# Exploring a minibinder interface, step by step

The target is death-associated inhibitor of apoptosis 1-like, from Anneissia japonica.

Target sequence: MQKEIMQRTATFPKFEDEEDRVKTFRYWPHDRPDGRSMSEAGFFYGGFEDNARCFFCGRSLCQWEPDDLPLSEHAEHGSSCLWLRRKTKETLISKIYFASEFGFDSDVIAKVVSDHLEKKGQVFSLTNE

Starting minibinder: DEERAEFLALARRGELPEEDKEAAREFAGENYGYDPEKNGRYLDFDLDEMQEDFVEWRMERAQ

The predicted pose of the binder on its target:
Amino acid sequence: MQKEIMQRTATFPKFEDEEDRVKTFRYWPHDRPDGRSMSEAGFFYGGFEDNARCFFCGRSLCQWEPDDLPLSEHAEHGSSCLWLRRKTKETLISKIYFASEFGFDSDVIAKVVSDHLEKKGQVFSLTNE
Amino acid sequence: DEERAEFLALARRGELPEEDKEAAREFAGENYGYDPEKNGRYLDFDLDEMQEDFVEWRMERAQ
Repeated sequence: MQKEIMQRTATFPKFEDEEDRVKTFRYWPHDRPDGRSMSEAGFFYGGFEDNARCFFCGRSLCQWEPDDLPLSEHAEHGSSCLWLRRKTKETLISKIYFASEFGFDSDVIAKVVSDHLEKKGQVFSLTNE
Repeated sequence: DEERAEFLALARRGELPEEDKEAAREFAGENYGYDPEKNGRYLDFDLDEMQEDFVEWRMERAQ
């Protein structure tokens, strides 16, 4: 099987900084999802309709609804984004680290991890608010 | 060319007057096949390219 070419550099490097992405949402046409949550999911706004683009993979999405979770939408429509995969992995690792830092035993840690995976599967989302 | 660059920057920040935003939507429809009722969640065209073309078209008509 031909190897899939994994994108290793950002398509829009000037928006690698989350705060620079937040600034692009000044005239975003929606109250929800808000510009901060869109930016946390890797999106920036290019000024056309409600189209938002990931700074890394370049995935473009429009027709946003108020209950959309930006990271979930990114994962559903851009599962090959390396930045997104790293972002999702870091979130899970943070929850595991938190549990171990409080000295919970392995049974408690397994429960926390199991609940996280169950919630993730039920919501069809890779995002973490 | 300086005028074009300024207008393009305004477009890409979403700062165009509502009239020009509507014109961009119509331009995308006529020249790039954009239809919000049929496109779904994706654009079938390069947004950067479309905006550059729109700005050039719009400035010709302003003469």

All structures and binding changes here are a computer model's predictions, not measurements.

## Step 1

What happens with binder replacements R13L in helix 1 and Q51D in helix 3?

Result: Predicted affinity decreases, and the binding pose becomes uncertain. R13 only grazes the target, whereas Q51 hydrogen-bonds to the backbone of target G46. A shorter aspartate may be unable to keep that bond. The starting design remains the current lead.

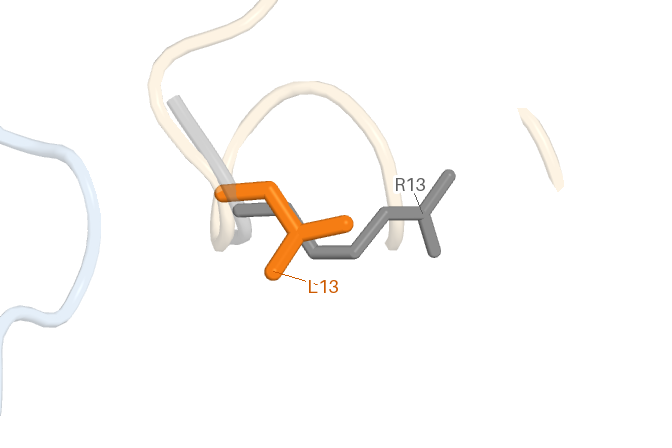
R13L, with the old side chain gray and the new orange; target residues, blue in close-ups, are too distant to appear. Dashes in these pictures mark polar contacts in a single prediction; the text follows the consensus of the predictions, so the two can differ.

## Step 2

How does the binder respond to loop replacements E15A and D35R, with L47E in helix 3?

Result: Predicted affinity increases sharply, and all three carry forward. L47 simply rests against target F48. E47 keeps that contact, reaches target G46, hydrogen-bonds to target N51 and the F48 backbone, and forms a salt bridge with target R53. These polar partners probably explain the gain, though L47E is not tested alone. A15, like E15, touches target Y27, while position 35 has no lasting contact either way.

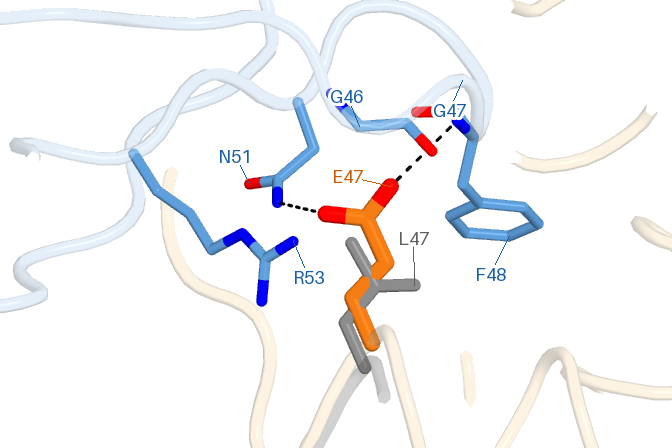
L47E beside target G46, F48, N51 and R53.

## Step 3

What if the current lead takes R13L, loop replacement R41K and M50R in helix 3?

Result: Predicted affinity decreases steeply, with no reliable pose. In the lead, R41 hydrogen-bonds to the backbone of target C62 and forms salt bridges with target D68 and E73, while M50 lies against target F48. Lysine may not reproduce arginine's branched bonding, and R50 would bring charge to a hydrophobic contact.

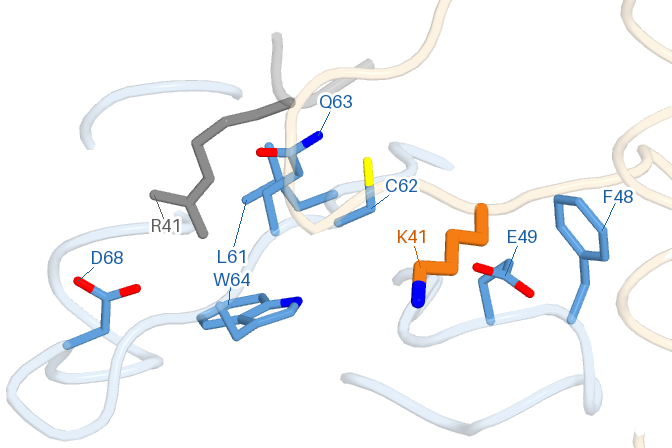
R41K overlaid on the earlier pose, near target C62, W64 and D68.

## Step 4

What follows from R25I in helix 2, P36F in a loop and D48E in helix 3?

Result: A large decrease in predicted affinity leaves the binder's placement unresolved. Isoleucine cannot maintain R25's salt bridge to target E49, and a longer glutamate may disturb D48's bridge to target R53. P36 only skims target Q63. The lead stands.

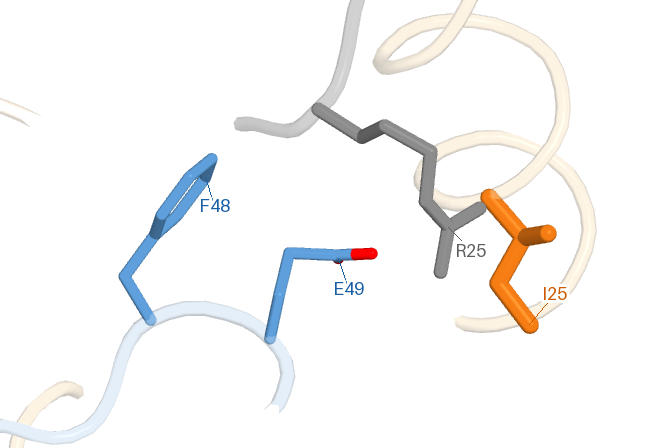
R25I overlaid on the earlier pose, beside target F48 and E49.

## Step 5

How do helix replacements R13I and A28D fare with loop replacements G14Y and Y42N?

Result: Predicted affinity decreases greatly, and no dependable pose emerges. A28 sits against target F48, where a charge is probably unwelcome. Y42 contacts target L61 and hydrogen-bonds to target H77, which the shorter asparagine may not reach. R13 and G14 are peripheral. Nothing is kept.

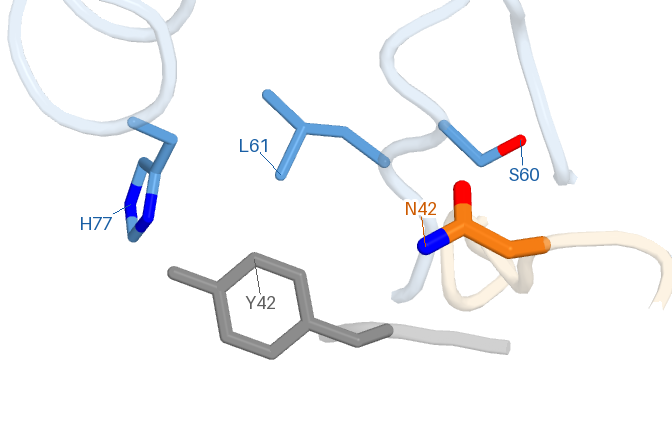
Y42N overlaid on the earlier pose, near target S60, L61 and H77.

## Step 6

What about A15Y and Y34S in loops, plus A24V and R25D in helix 2?

Result: Again predicted affinity decreases heavily, and the pose is unclear. Aspartate at 25 could repel target E49, and serine lacks the ring with which Y34 covers target F48 and E49. The other replacements add bulk near target Y27 and F48. The lead holds.

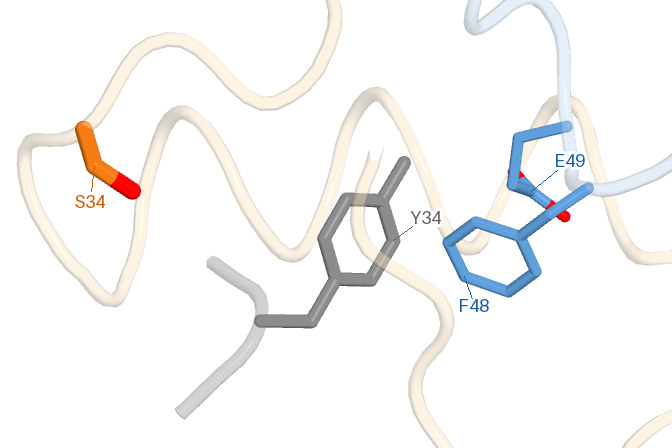
Y34S overlaid on the earlier pose, beside target F48 and E49.

## Step 7

What comes of pairing R13T in helix 1 with A24M in helix 2?

Result: Predicted affinity increases, making this the current lead. A24 hardly reaches target F48, but the longer, flexible methionine settles against it, plausibly adding hydrophobic burial. T13, like R13, only brushes the region around target Y27 and Y45, and its contribution cannot be separated.

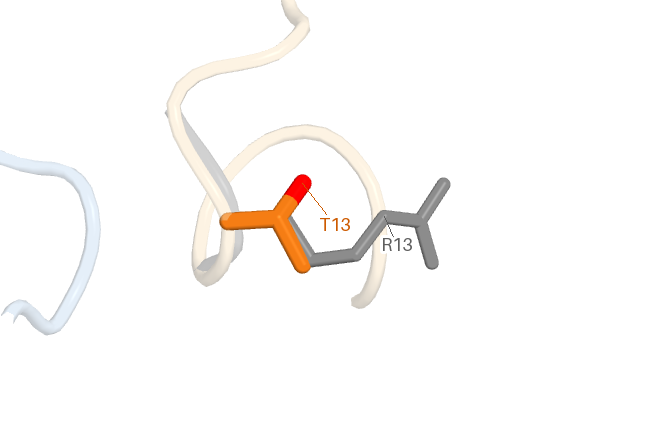
R13T, with no target residue near enough to draw.

## Step 8

How does R12Y in helix 1 combine with A28D in helix 2?

Result: Predicted affinity decreases markedly, without a trustworthy pose, so both are dropped. R12 only skirts target Y45 to G47. As in step 5, aspartate replaces an alanine facing target F48, which suggests, without proving, that position 28 should stay nonpolar.

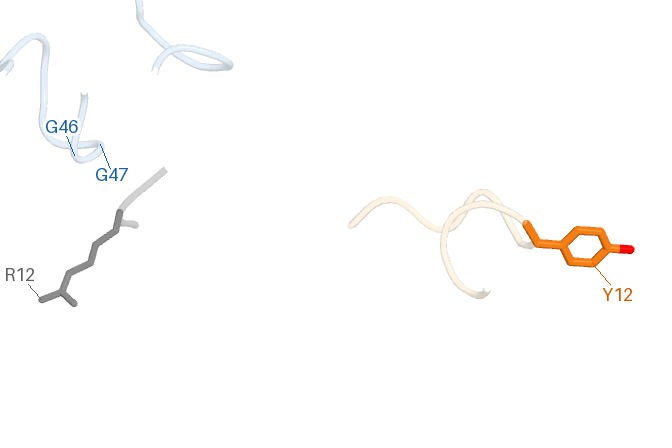
R12Y overlaid on the earlier pose, near target G46 and G47.

## Step 9

What do loop replacements L43R and F45I do?

Result: They decrease predicted affinity and are not kept. R43 loses leucine's contacts with target F48 and N51, and I45 only grazes F48, where phenylalanine sat snugly. Binder P36 gains contact with target Q63, but G40 and R41 lose hydrogen bonds to Q63 and C62. These hydrophobic side chains may help position the whole loop.

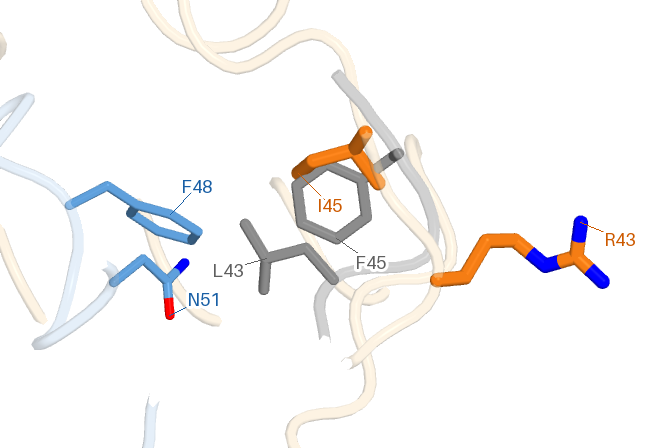
L43R and F45I near target F48 and N51.

## Step 10

What about R12K in helix 1 with L43V in the loop?

Result: Predicted affinity is essentially unchanged, and the lead stays. K12 gains a backbone hydrogen bond with target G47, while the smaller V43 keeps target N51 but loses F48. The effects may cancel, or both may be minor.

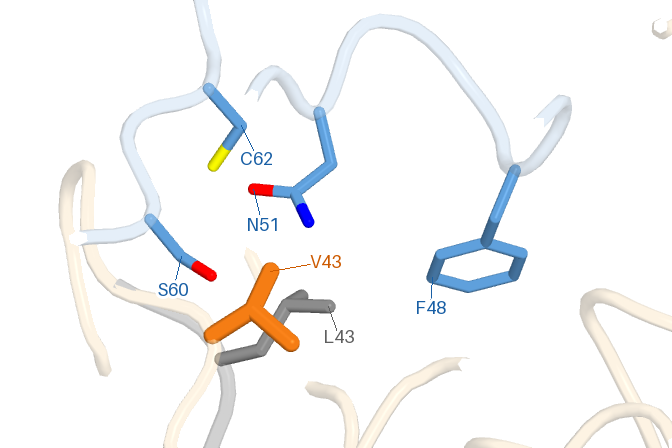
L43V near target F48, N51, S60 and C62.

## Step 11

How does the binder fare with loop replacements D1S and Y42E, R4E in helix 1 and R61Q in helix 3?

Result: Predicted affinity increases, and all four enter the current lead. Y42 touches target R59 and hydrogen-bonds to target H77; E42 gives up H77 but forms a salt bridge with R59. Charge pairing is the likeliest explanation, although the other replacements, none in lasting contact with the target, could act indirectly.

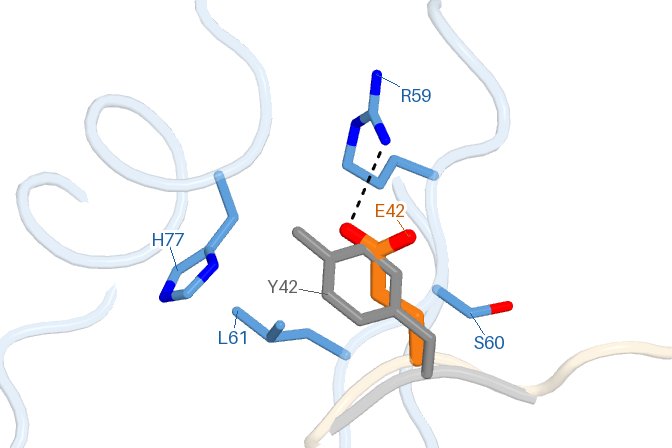
Y42E beside target R59, L61 and H77.

## Step 12

What happens when helix 2 takes M24Y and R25I?

Result: Predicted affinity decreases substantially, and the model cannot place the binder reliably. A rigid tyrosine may fit against target F48 less well than methionine, and isoleucine again removes the charge that pairs with target E49. Neither is retained.

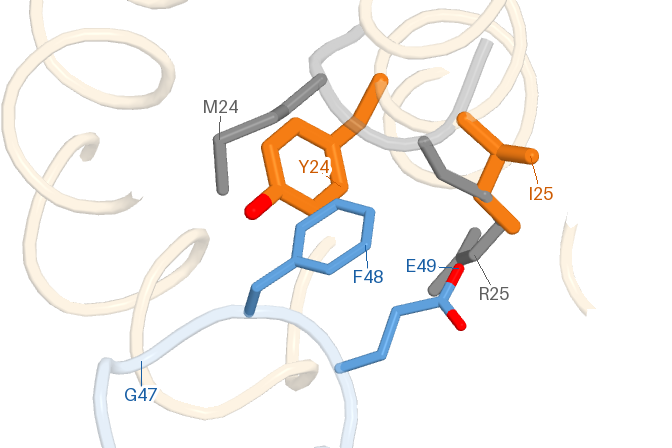
M24Y and R25I near target G47, F48 and E49.

## Step 13

What follows from E26R and E30R in helix 2, with E47L in helix 3?

Result: Predicted affinity decreases, leaving the lead intact. L47 still touches target F48 but loses the hydrogen bonds and the salt bridge to target R53. Positions 26 and 30 stay clear of the target. Mirroring step 2, this strengthens the case for glutamate at 47.

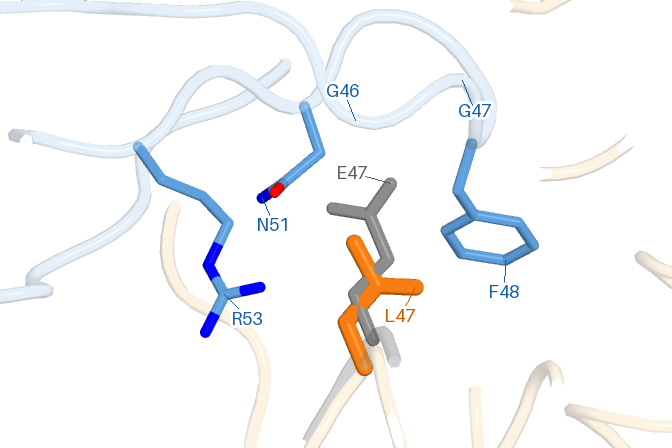
E47L beside target F48, N51 and R53.

## Step 14

How do loop replacements G14Q, R41Y and L43A work with E47D in helix 3?

Result: The decrease in predicted affinity is large and the pose uncertain, so the lead remains. Tyrosine lacks R41's charge for target D68 and E73, alanine offers target F48 less surface, and aspartate may fall short of E47's partners. G14 makes only glancing contact.

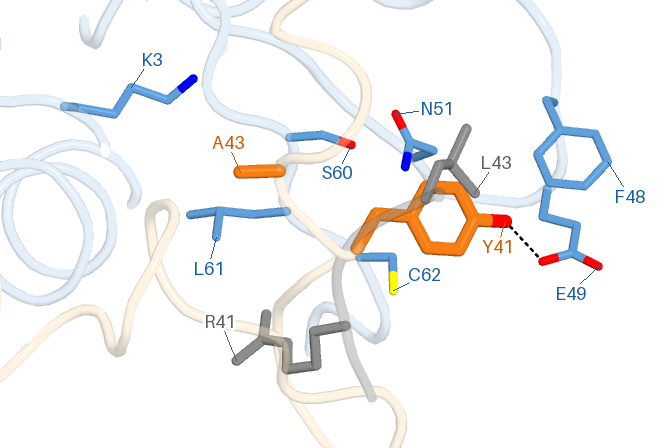
R41Y and L43A near target F48, N51 and C62.

## Step 15

What about M24F in helix 2 with loop replacements R41L and L43I?

Result: Predicted affinity decreases sharply, with no credible pose, and none is kept. Positions 24 and 43 stay hydrophobic but change shape beside target F48. Leucine cannot form R41's salt bridges, making that replacement a strong suspect.

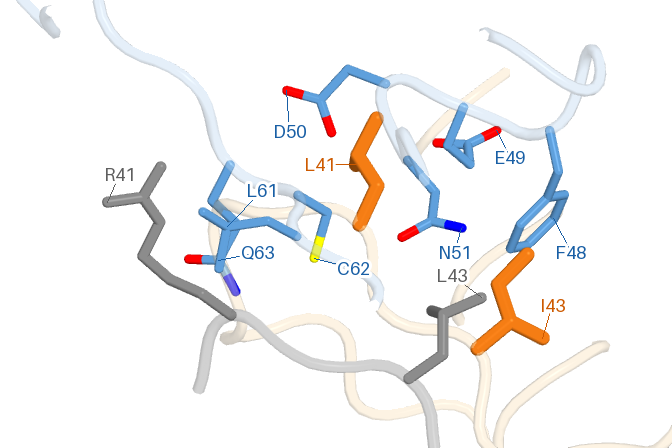
R41L and L43I overlaid on the earlier pose, near target F48, N51 and C62.

## Step 16

What results from loop replacements E42R and L43F, plus Q51M in helix 3?

Result: Predicted affinity decreases, and the lead is unchanged. R42 loses the salt bridge to target R59, which may now repel it, and M51 loses the hydrogen bond to target G46. F43 additionally reaches target S60, and binder R12 and P36 gain contacts, but F45's contact and E47's hydrogen bond with target F48 disappear.

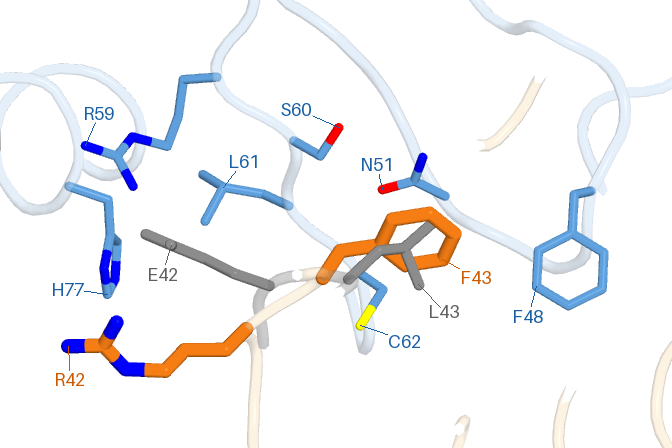
E42R and L43F near target F48, N51, R59 and S60.

## What this target wants

The best design comes from step 11. Its modelled interface is confident and its predicted affinity far above the start's, with D1S, R4E, R13T, E15A, A24M, D35R, Y42E, L47E and R61Q.

Final sequence: SEEEAEFLALARTGALPEEDKEAMREFAGENYGYRPEKNGRELDFDEDEMQEDFVEWRMEQAQ

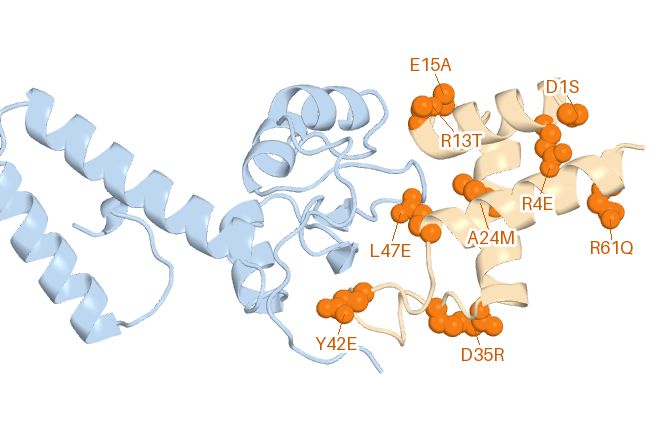
The final complex, with the target pale blue, the binder pale orange and changed side chains as orange spheres.

The predictions favor surrounding target F48 with hydrophobic binder side chains: flexible M24, small A28, aromatic Y34 and F45, L43 and M50. Around these, they favor complementary charges: binder R25 for target E49, R41 for target D68 and E73, E42 for target R59, and E47 and D48 for target R53. Binder Q51 and the loop from P36 to R41 add hydrogen bonds to target G46, C62 and Q63.

Because replacements always come in groups, individual blame remains an inference. Still, the predictions argue against losing the arginines at 25 and 41, replacing E47 or Q51, putting aromatic rings at 24, or placing charges at 28, 43 and 50 beside target F48.